# Mutating a minibinder against a thioesterase domain-containing protein

The target is a thioesterase domain-containing protein from Methylobacteriaceae.

Target sequence: MTDEERTAFPEGWEAFTDPGFIAHVGPVYHRTVEGTKAFAFRTDERHGNLVGIVHGGMLLTFADRALSIVVRDACDGARAVTIEMSSQFVGAAQIGDLIETVPEIVRKTASLVFVRGTLTSGGRPLAAVTGIWKVLRDKPGDKS

Starting binder sequence: SSEEKLEELTAQAAIIAKADIKLAYLILLLESDDDDEISISYDISEDDDSVTAKAVVENSKEVVNITVTHDLDNNLDVDLDIKDKDN

Here is the predicted structure of the unmutated complex.
Amino acid sequence: MTDEERTAFPEGWEAFTDPGFIAHVGPVYHRTVEGTKAFAFRTDERHGNLVGIVHGGMLLTFADRALSIVVRDACDGARAVTIEMSSQFVGAAQIGDLIETVPEIVRKTASLVFVRGTLTSGGRPLAAVTGIWKVLRDKPGDKS
Amino acid sequence: SSEEKLEELTAQAAIIAKADIKLAYLILLLESDDDDEISISYDISEDDDSVTAKAVVENSKEVVNITVTHDLDNNLDVDLDIKDKDN
């Protein structure tokens, strides 16, 4: 894989890499389309098993990162932690696939954010992911 | 074959709809009064080249409409819409 191929991610996408786990398995890319954040990454041999199928755990790692960013943005930068995340793996992802998701917050309450995302490659669904995040606040019952 | 592919699309659409049904159910459960009932309805239909799964999850105050459409060209649409019943 050449440097041009690694840097030839579609125009308009911005890479990000957190230190730690995402640095080992990323980069992950994002862009904003009509006010909505979309996320993507390209799979490679780091993400696969011996038969070339992308590990379900990597799909879940990507989804967790993507959904958590959308949740944090909706909470004005407040810390939020995952308390539940579910994935239904509906299609196999192959090494070399470009995998995308557009997370959607379905409901936000005072302390919980309900969010979902479908992971796709070329329109083909790979996983349906849902989750619940808890918003962390320093003072319970903080007065307004 | 197209018949085998449509069967696969049907299974995928059903599973994707199930994920949204579970999420919608949890939202309404946590927001419902103790004696407010939650109902779920589900339907799936096929055309020659596409599958549509539809679900309604509702309590006395809100209705959640879920639609998953997927076709043989891999055009996938997953929609979840929440509306107040007073609208």

All structures and outcomes here are computed rather than measured, so real binding may differ.

## 1. What happens when binder Val78 and Asp79 both become Glu?

The pair is predicted to be neutral and is not kept. On strand 4, Val78 makes a backbone hydrogen bond to target Arg116, whereas Glu78 forms a salt bridge with that arginine and a hydrogen bond to target Thr118. Position 79 only grazes the arginine either way. The new polar contacts may merely repay the cost of shedding water.

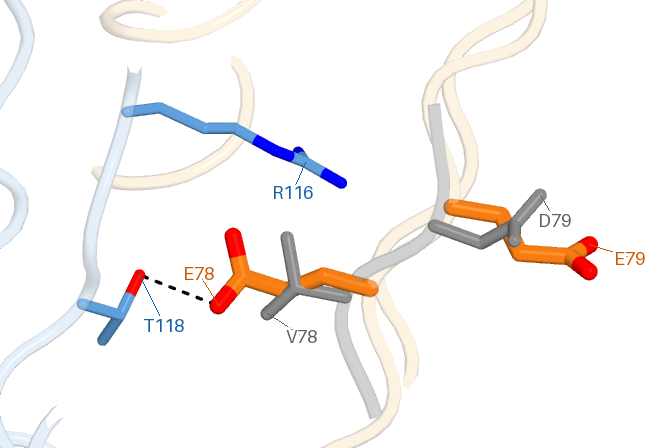
Val78 to Glu and Asp79 to Glu, with old side chains in gray, new ones in orange, and target Arg116 and Thr118 in blue. Dashes in these pictures mark polar contacts in a single prediction; the discussion ignores those that don't recur across predictions.

## 2. How does the binder fare with Leu26 to Met and Leu76 to Glu?

This mutant is predicted to bind worse and is dropped. Leu26 on helix 1 brushes target Phe114 and Ile132, while Leu76 on strand 4 rests against target Pro125. The mutant cannot be placed reliably, so its contacts are unknown. A charge may suit the nonpolar proline poorly, but either mutation could be responsible.

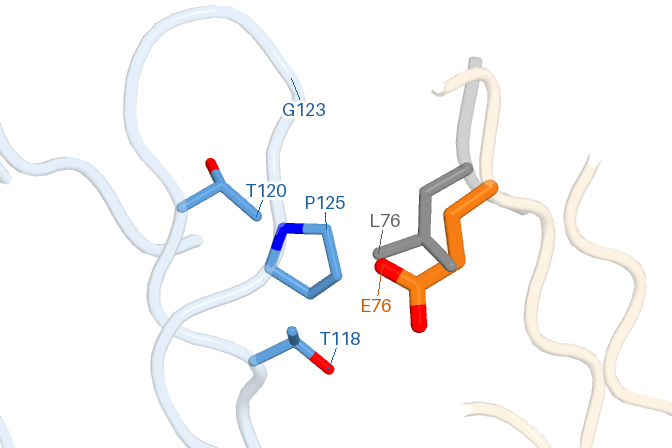
Leu76 to Glu, shown with target Thr118, Thr120, Gly123 and Pro125.

## 3. What do Leu23 to Met and Leu80 to Met do to the binder?

They are predicted to be harmless, but are not kept. On helix 1, Met23 retains leucine's contacts with target Val106, Phe114 and Thr130, trading Arg116 for Gly131. On strand 4, Met80 keeps target Val106 but loses Arg116. Binder Ile16, Asp20 and Ile27 also lose some packing, so this surface seems to tolerate modest rearrangement.

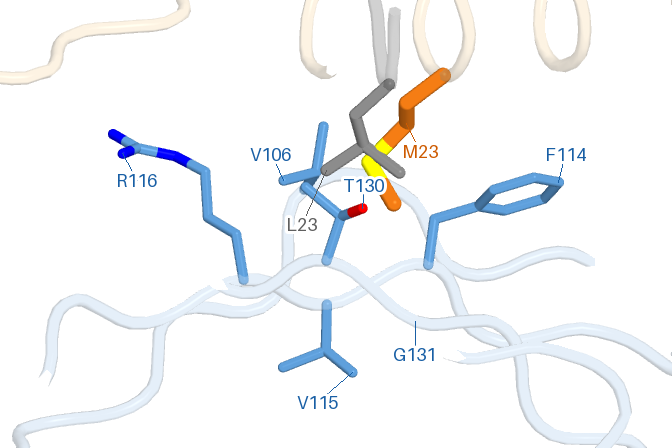
Leu23 to Met among target Val106, Phe114, Arg116, Thr130 and Gly131.

## 4. What is the effect of changing binder Ile15 to Val?

The mutation is predicted to be neutral, so the starting design stays. Both side chains reach from helix 1 to target Gln88 and Val90, suggesting that isoleucine's extra carbon is dispensable. Binder Gln12 and Asn74 gain contacts with target Pro125 and Gly123, respectively, without evident benefit.

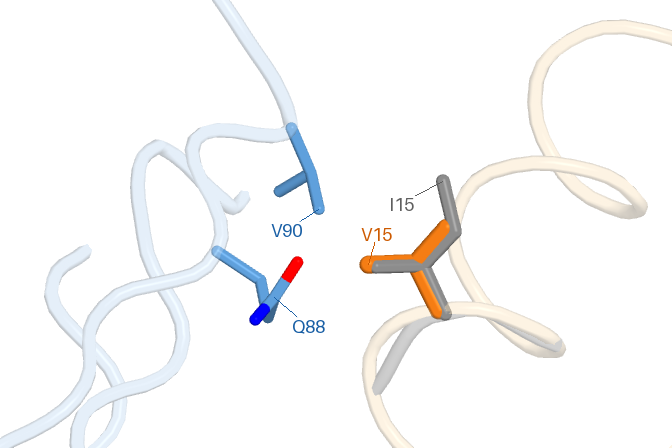
Ile15 to Val beside target Gln88 and Val90.

## 5. What if the binder carries Ala19 to Thr and Ile82 to Lys?

The combination is predicted to be deleterious and is discarded. Ala19 on helix 1 lightly touches target Gln88, Ala128 and Thr130, and Ile82 on strand 4 skims target Val106 and Arg107. No dependable arrangement emerges for the mutant complex. Threonine might crowd the interface, or lysine might repel the arginine, but both ideas are conjecture.

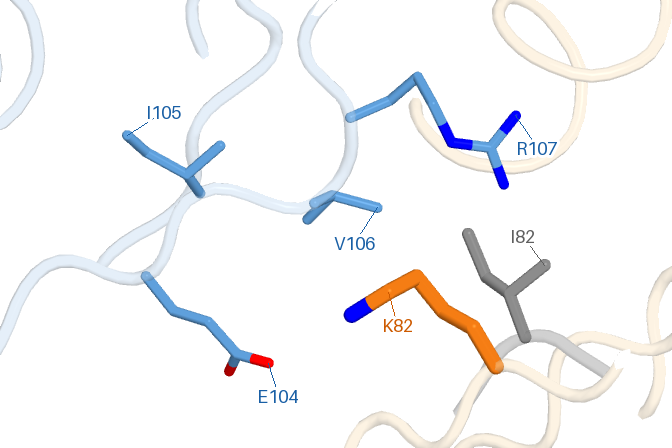
Ile82 to Lys, shown with target Glu104, Ile105, Val106 and Arg107.

## 6. How do Glu31 to Met and Ile82 to Leu affect the binder?

Together they are computed to be unfavorable, and neither is kept. Glu31 on helix 1 forms a salt bridge with target Arg107, whereas Met31 lies against target Arg107, Thr109 and Phe114. Leu82 also meets the arginine, and binder Leu26 gains packing with target Ile132. The added contact may not make up for the lost charge pair, although the two mutations cannot be judged separately.

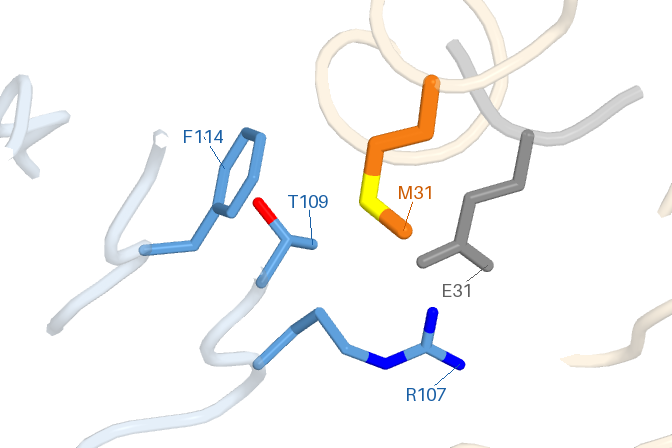
Glu31 to Met near target Arg107, Thr109 and Phe114.

## 7. What comes of changing binder Ile27 to Met?

This mutation is predicted to improve binding, giving the best design so far. Like isoleucine, Met27 on helix 1 contacts target Val106, Arg107 and Phe114. Around it, binder Leu26 settles against target Ile132, Leu30 against target Leu112, and Val78 against target Arg116, which binder Leu80 lets go. The flexible, unbranched methionine may let the helix sit more snugly on the target's strands.

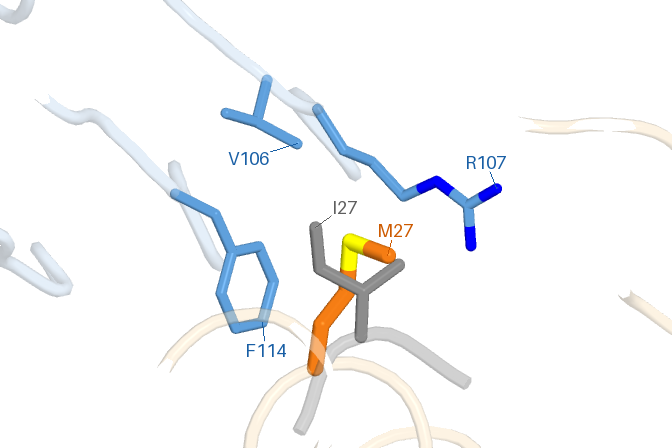
Ile27 to Met beside target Val106, Arg107 and Phe114.

## 8. How does the binder fare with Glu31 to Leu and Leu80 to Ile?

The pair is predicted to be beneficial, and both mutations join Met27. Leu31 gives up the salt bridge to target Arg107 but keeps the contacts with target Thr109 and Phe114 that glutamate makes in the Met27 design. Ile80 holds target Val106 and adds Arg116. A closer nonpolar fit at either position could explain the gain.

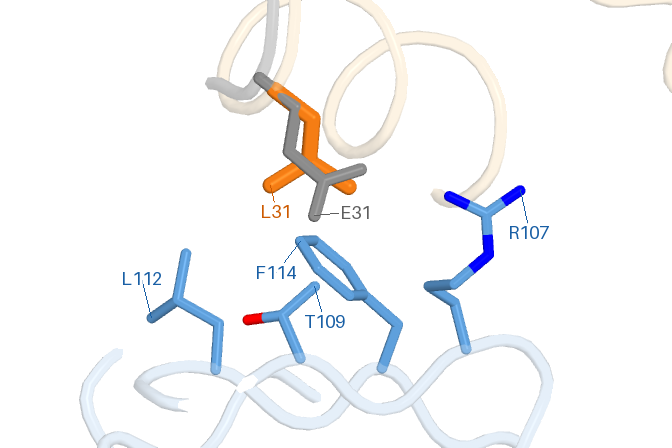
Glu31 to Leu with target Arg107, Thr109, Leu112 and Phe114.

## 9. What does His70 to Phe do to the binder?

It is predicted to be harmless, but His70 stays. Either ring on strand 3 leans on target Pro125, suggesting that histidine's polar nitrogens matter little here. Binder Ile82 picks up a contact with target Arg107, to no clear advantage.

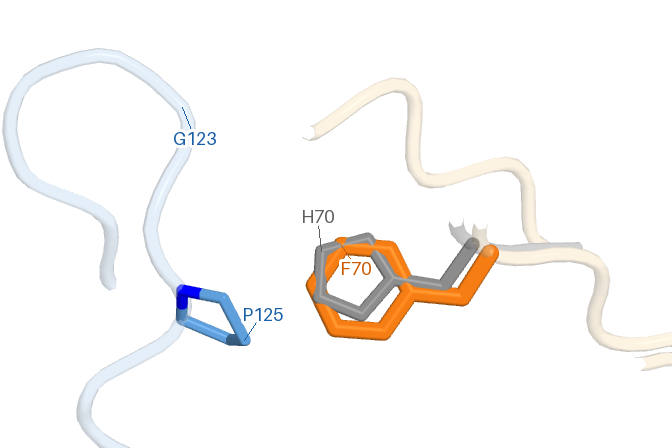
His70 to Phe near target Gly123 and Pro125.

## 10. What is the effect of changing binder Leu31 to Tyr?

The mutation is predicted to impair binding and is dropped. Tyrosine retains leucine's contacts with target Thr109 and Phe114, adds a hydrogen bond to that threonine, and reaches target Leu112. These contacts do not explain the setback, though the large ring may be awkward to accommodate.

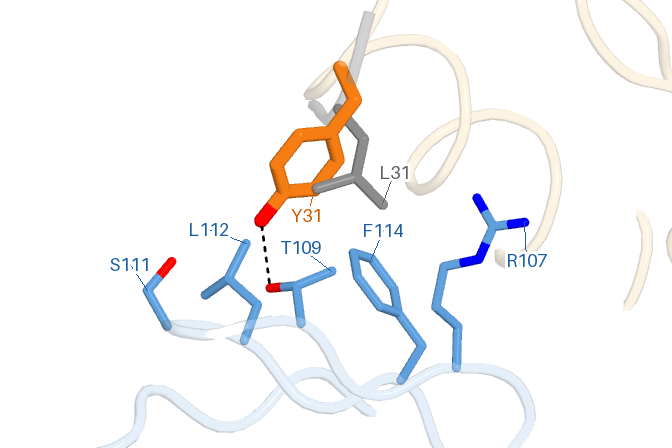
Leu31 to Tyr among target Arg107, Thr109, Ser111, Leu112 and Phe114.

## 11. What comes of changing binder Leu30 to Lys?

This mutation is predicted to be neutral and is not carried forward. Leu30 on helix 1 touches target Phe114, while lysine also stretches to target Leu112 and Ile132, probably using its hydrocarbon stem. Meanwhile, binder Lys22 loses a salt bridge to target Glu84, which may cancel any gain.

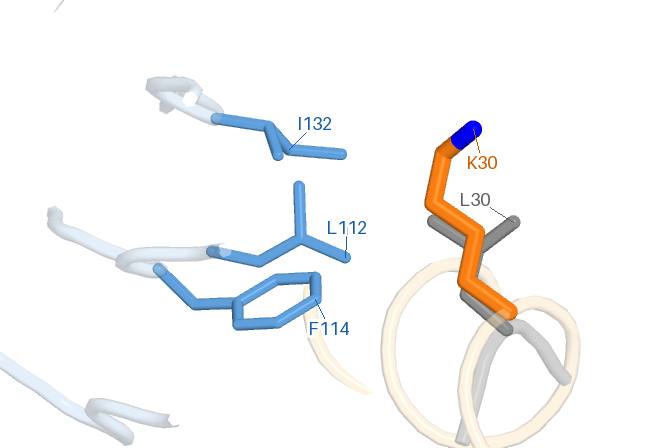
Leu30 to Lys beside target Leu112, Phe114 and Ile132.

## 12. What if the binder carries Asp20 to Glu and Leu31 to Val?

This mutant is predicted to bind far worse and is discarded. On helix 1, Glu20 preserves aspartate's packing and salt bridge with target Arg116. Val31 still meets target Phe114 but no longer reaches Thr109. That loss seems small for so large a drop. The longer acid might shift the helix, and valine generally suits helices less well than leucine does.

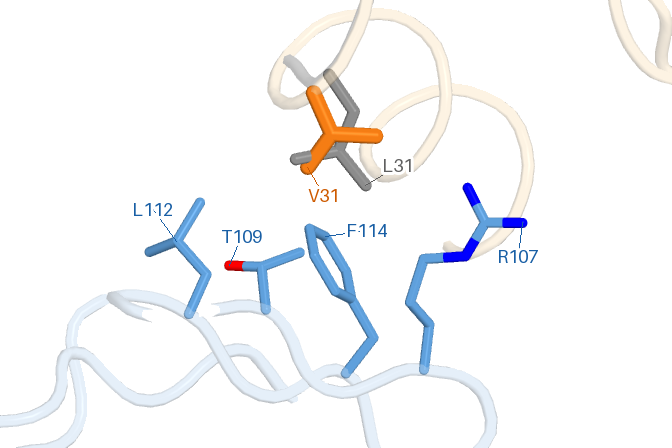
Leu31 to Val with target Arg107, Thr109, Leu112 and Phe114.

## 13. What does Leu26 to Lys do to the binder?

It is computed to be favorable, and this mutant becomes the best design so far. Lysine keeps leucine's contact with target Ile132 and also lies along target Glu84, forming a salt bridge. Binder Lys22 loses its own bridge to that glutamate and a hydrogen bond to target Ser86. Position 26 seems well placed for lysine, whose stem can cover a nonpolar residue while its tip pairs with an acid.

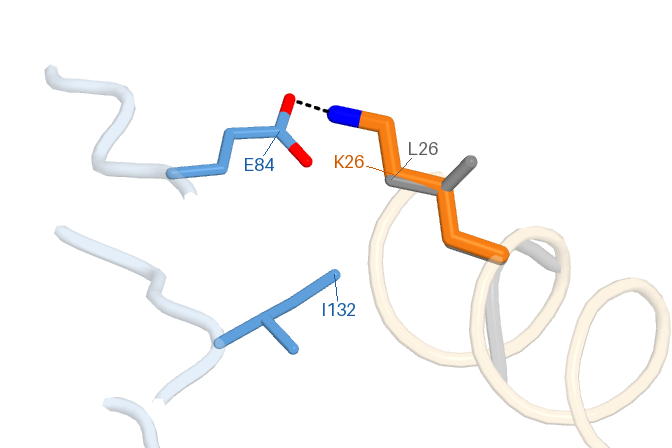
Leu26 to Lys beside target Glu84 and Ile132.

## 14. How do Leu31 to His and Val78 to Thr affect the binder?

They are predicted to be harmful together and are not kept. His31 contacts target Thr109 and Phe114 as leucine does. Thr78 stays against target Arg116 and adds a hydrogen bond to it, while binder Leu76 parts from target Thr118. Both new side chains are more polar, so partly burying them may cost more than the hydrogen bond returns.

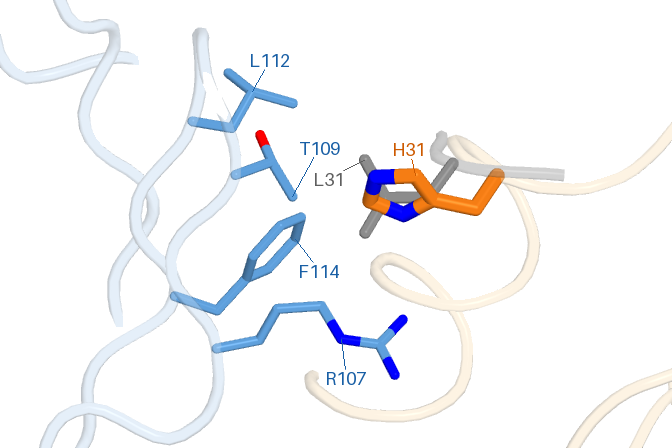
Leu31 to His near target Arg107, Thr109, Leu112 and Phe114.

## 15. What is the effect of changing binder Leu31 to Glu?

This return to the starting residue is predicted to be neutral, so Leu31 stays. Glutamate leaves target Thr109 and Phe114 to rest against target Arg107 and restore the salt bridge. The two arrangements appear about equally useful. This suggests that Ile80 supplies much of the gain in mutant 8, although the binder now also carries Lys26.

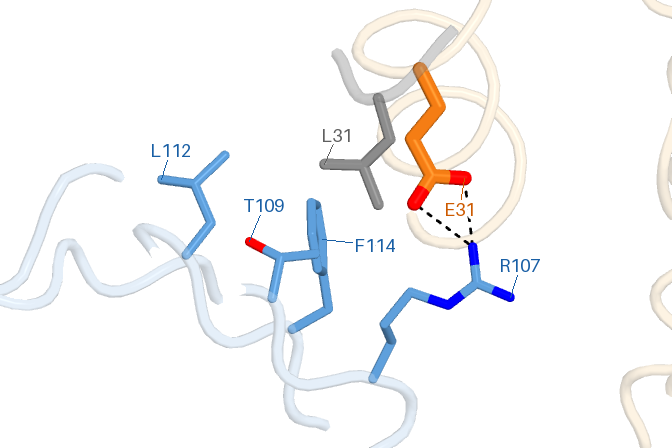
Leu31 to Glu with target Arg107, Thr109, Leu112 and Phe114.

## 16. How does the binder fare with Asp20 to Glu and Leu23 to Phe?

The pair is predicted to be deleterious and is dropped. Glu20 again keeps the salt bridge to target Arg116, and Phe23 adds target Gly131 to leucine's contacts with Val106, Phe114 and Thr130. Binder Ile16, Ala19 and Met27 gain packing, while Leu76 loses target Thr118. The contacts offer no clear cause. Glu20 is suspect because it also appears in mutant 12, but it is never tested alone.

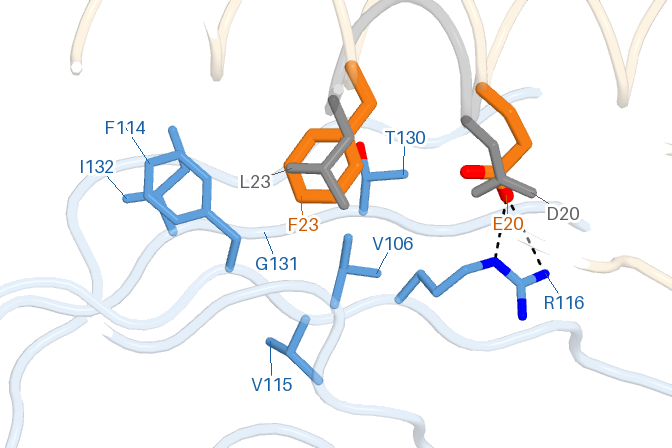
Leu23 to Phe and Asp20 to Glu among target Val106, Phe114, Arg116, Thr130 and Gly131.

## Which design comes out best?

The best design overall is mutant 13, which combines Leu26 to Lys, Ile27 to Met, Glu31 to Leu and Leu80 to Ile. It is predicted to bind far better than the starting design, and its interface is modelled with confidence.

Final binder sequence: SSEEKLEELTAQAAIIAKADIKLAYKMLLLLSDDDDEISISYDISEDDDSVTAKAVVENSKEVVNITVTHDLDNNLDVDIDIKDKDN

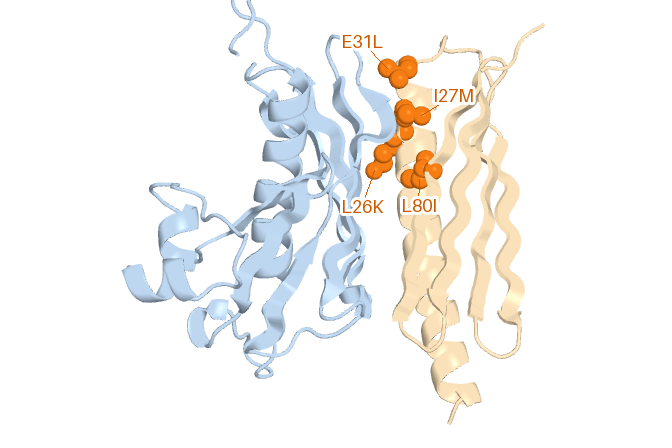
The final complex, with the target in pale blue, the binder in pale orange, and side chains that differ from the start as orange spheres.

## What does this target want from a binder?

The predictions favor nonpolar side chains over the patch around target Val106 and Phe114. Binder Leu23, Met27 and Leu30 supply these from helix 1, and Ile80 and Ile82 from strand 4. Methionine is preferred to isoleucine at 27, and isoleucine probably to leucine at 80. Elsewhere on the binder, position 15 accepts isoleucine or valine, 30 leucine or lysine, and 70 histidine or phenylalanine.

Around that patch, the predictions favor complementary charges. The clearest case is binder Lys26, which pairs with target Glu84 while covering target Ile132. Binder Asp20 and Glu62 retain their salt bridges to target Arg116 and Arg107, respectively. Binder position 31 does about equally well with leucine against target Thr109 and Phe114 or glutamate paired with target Arg107.

The predictions argue against tyrosine at binder position 31. With less certainty, because each comes with a second mutation, they also disfavor methionine, valine or histidine there, glutamate at 20 or 76, phenylalanine at 23, and lysine at 82. Extra contacts alone are a poor guide, since several mutants gain them and are still predicted to bind worse.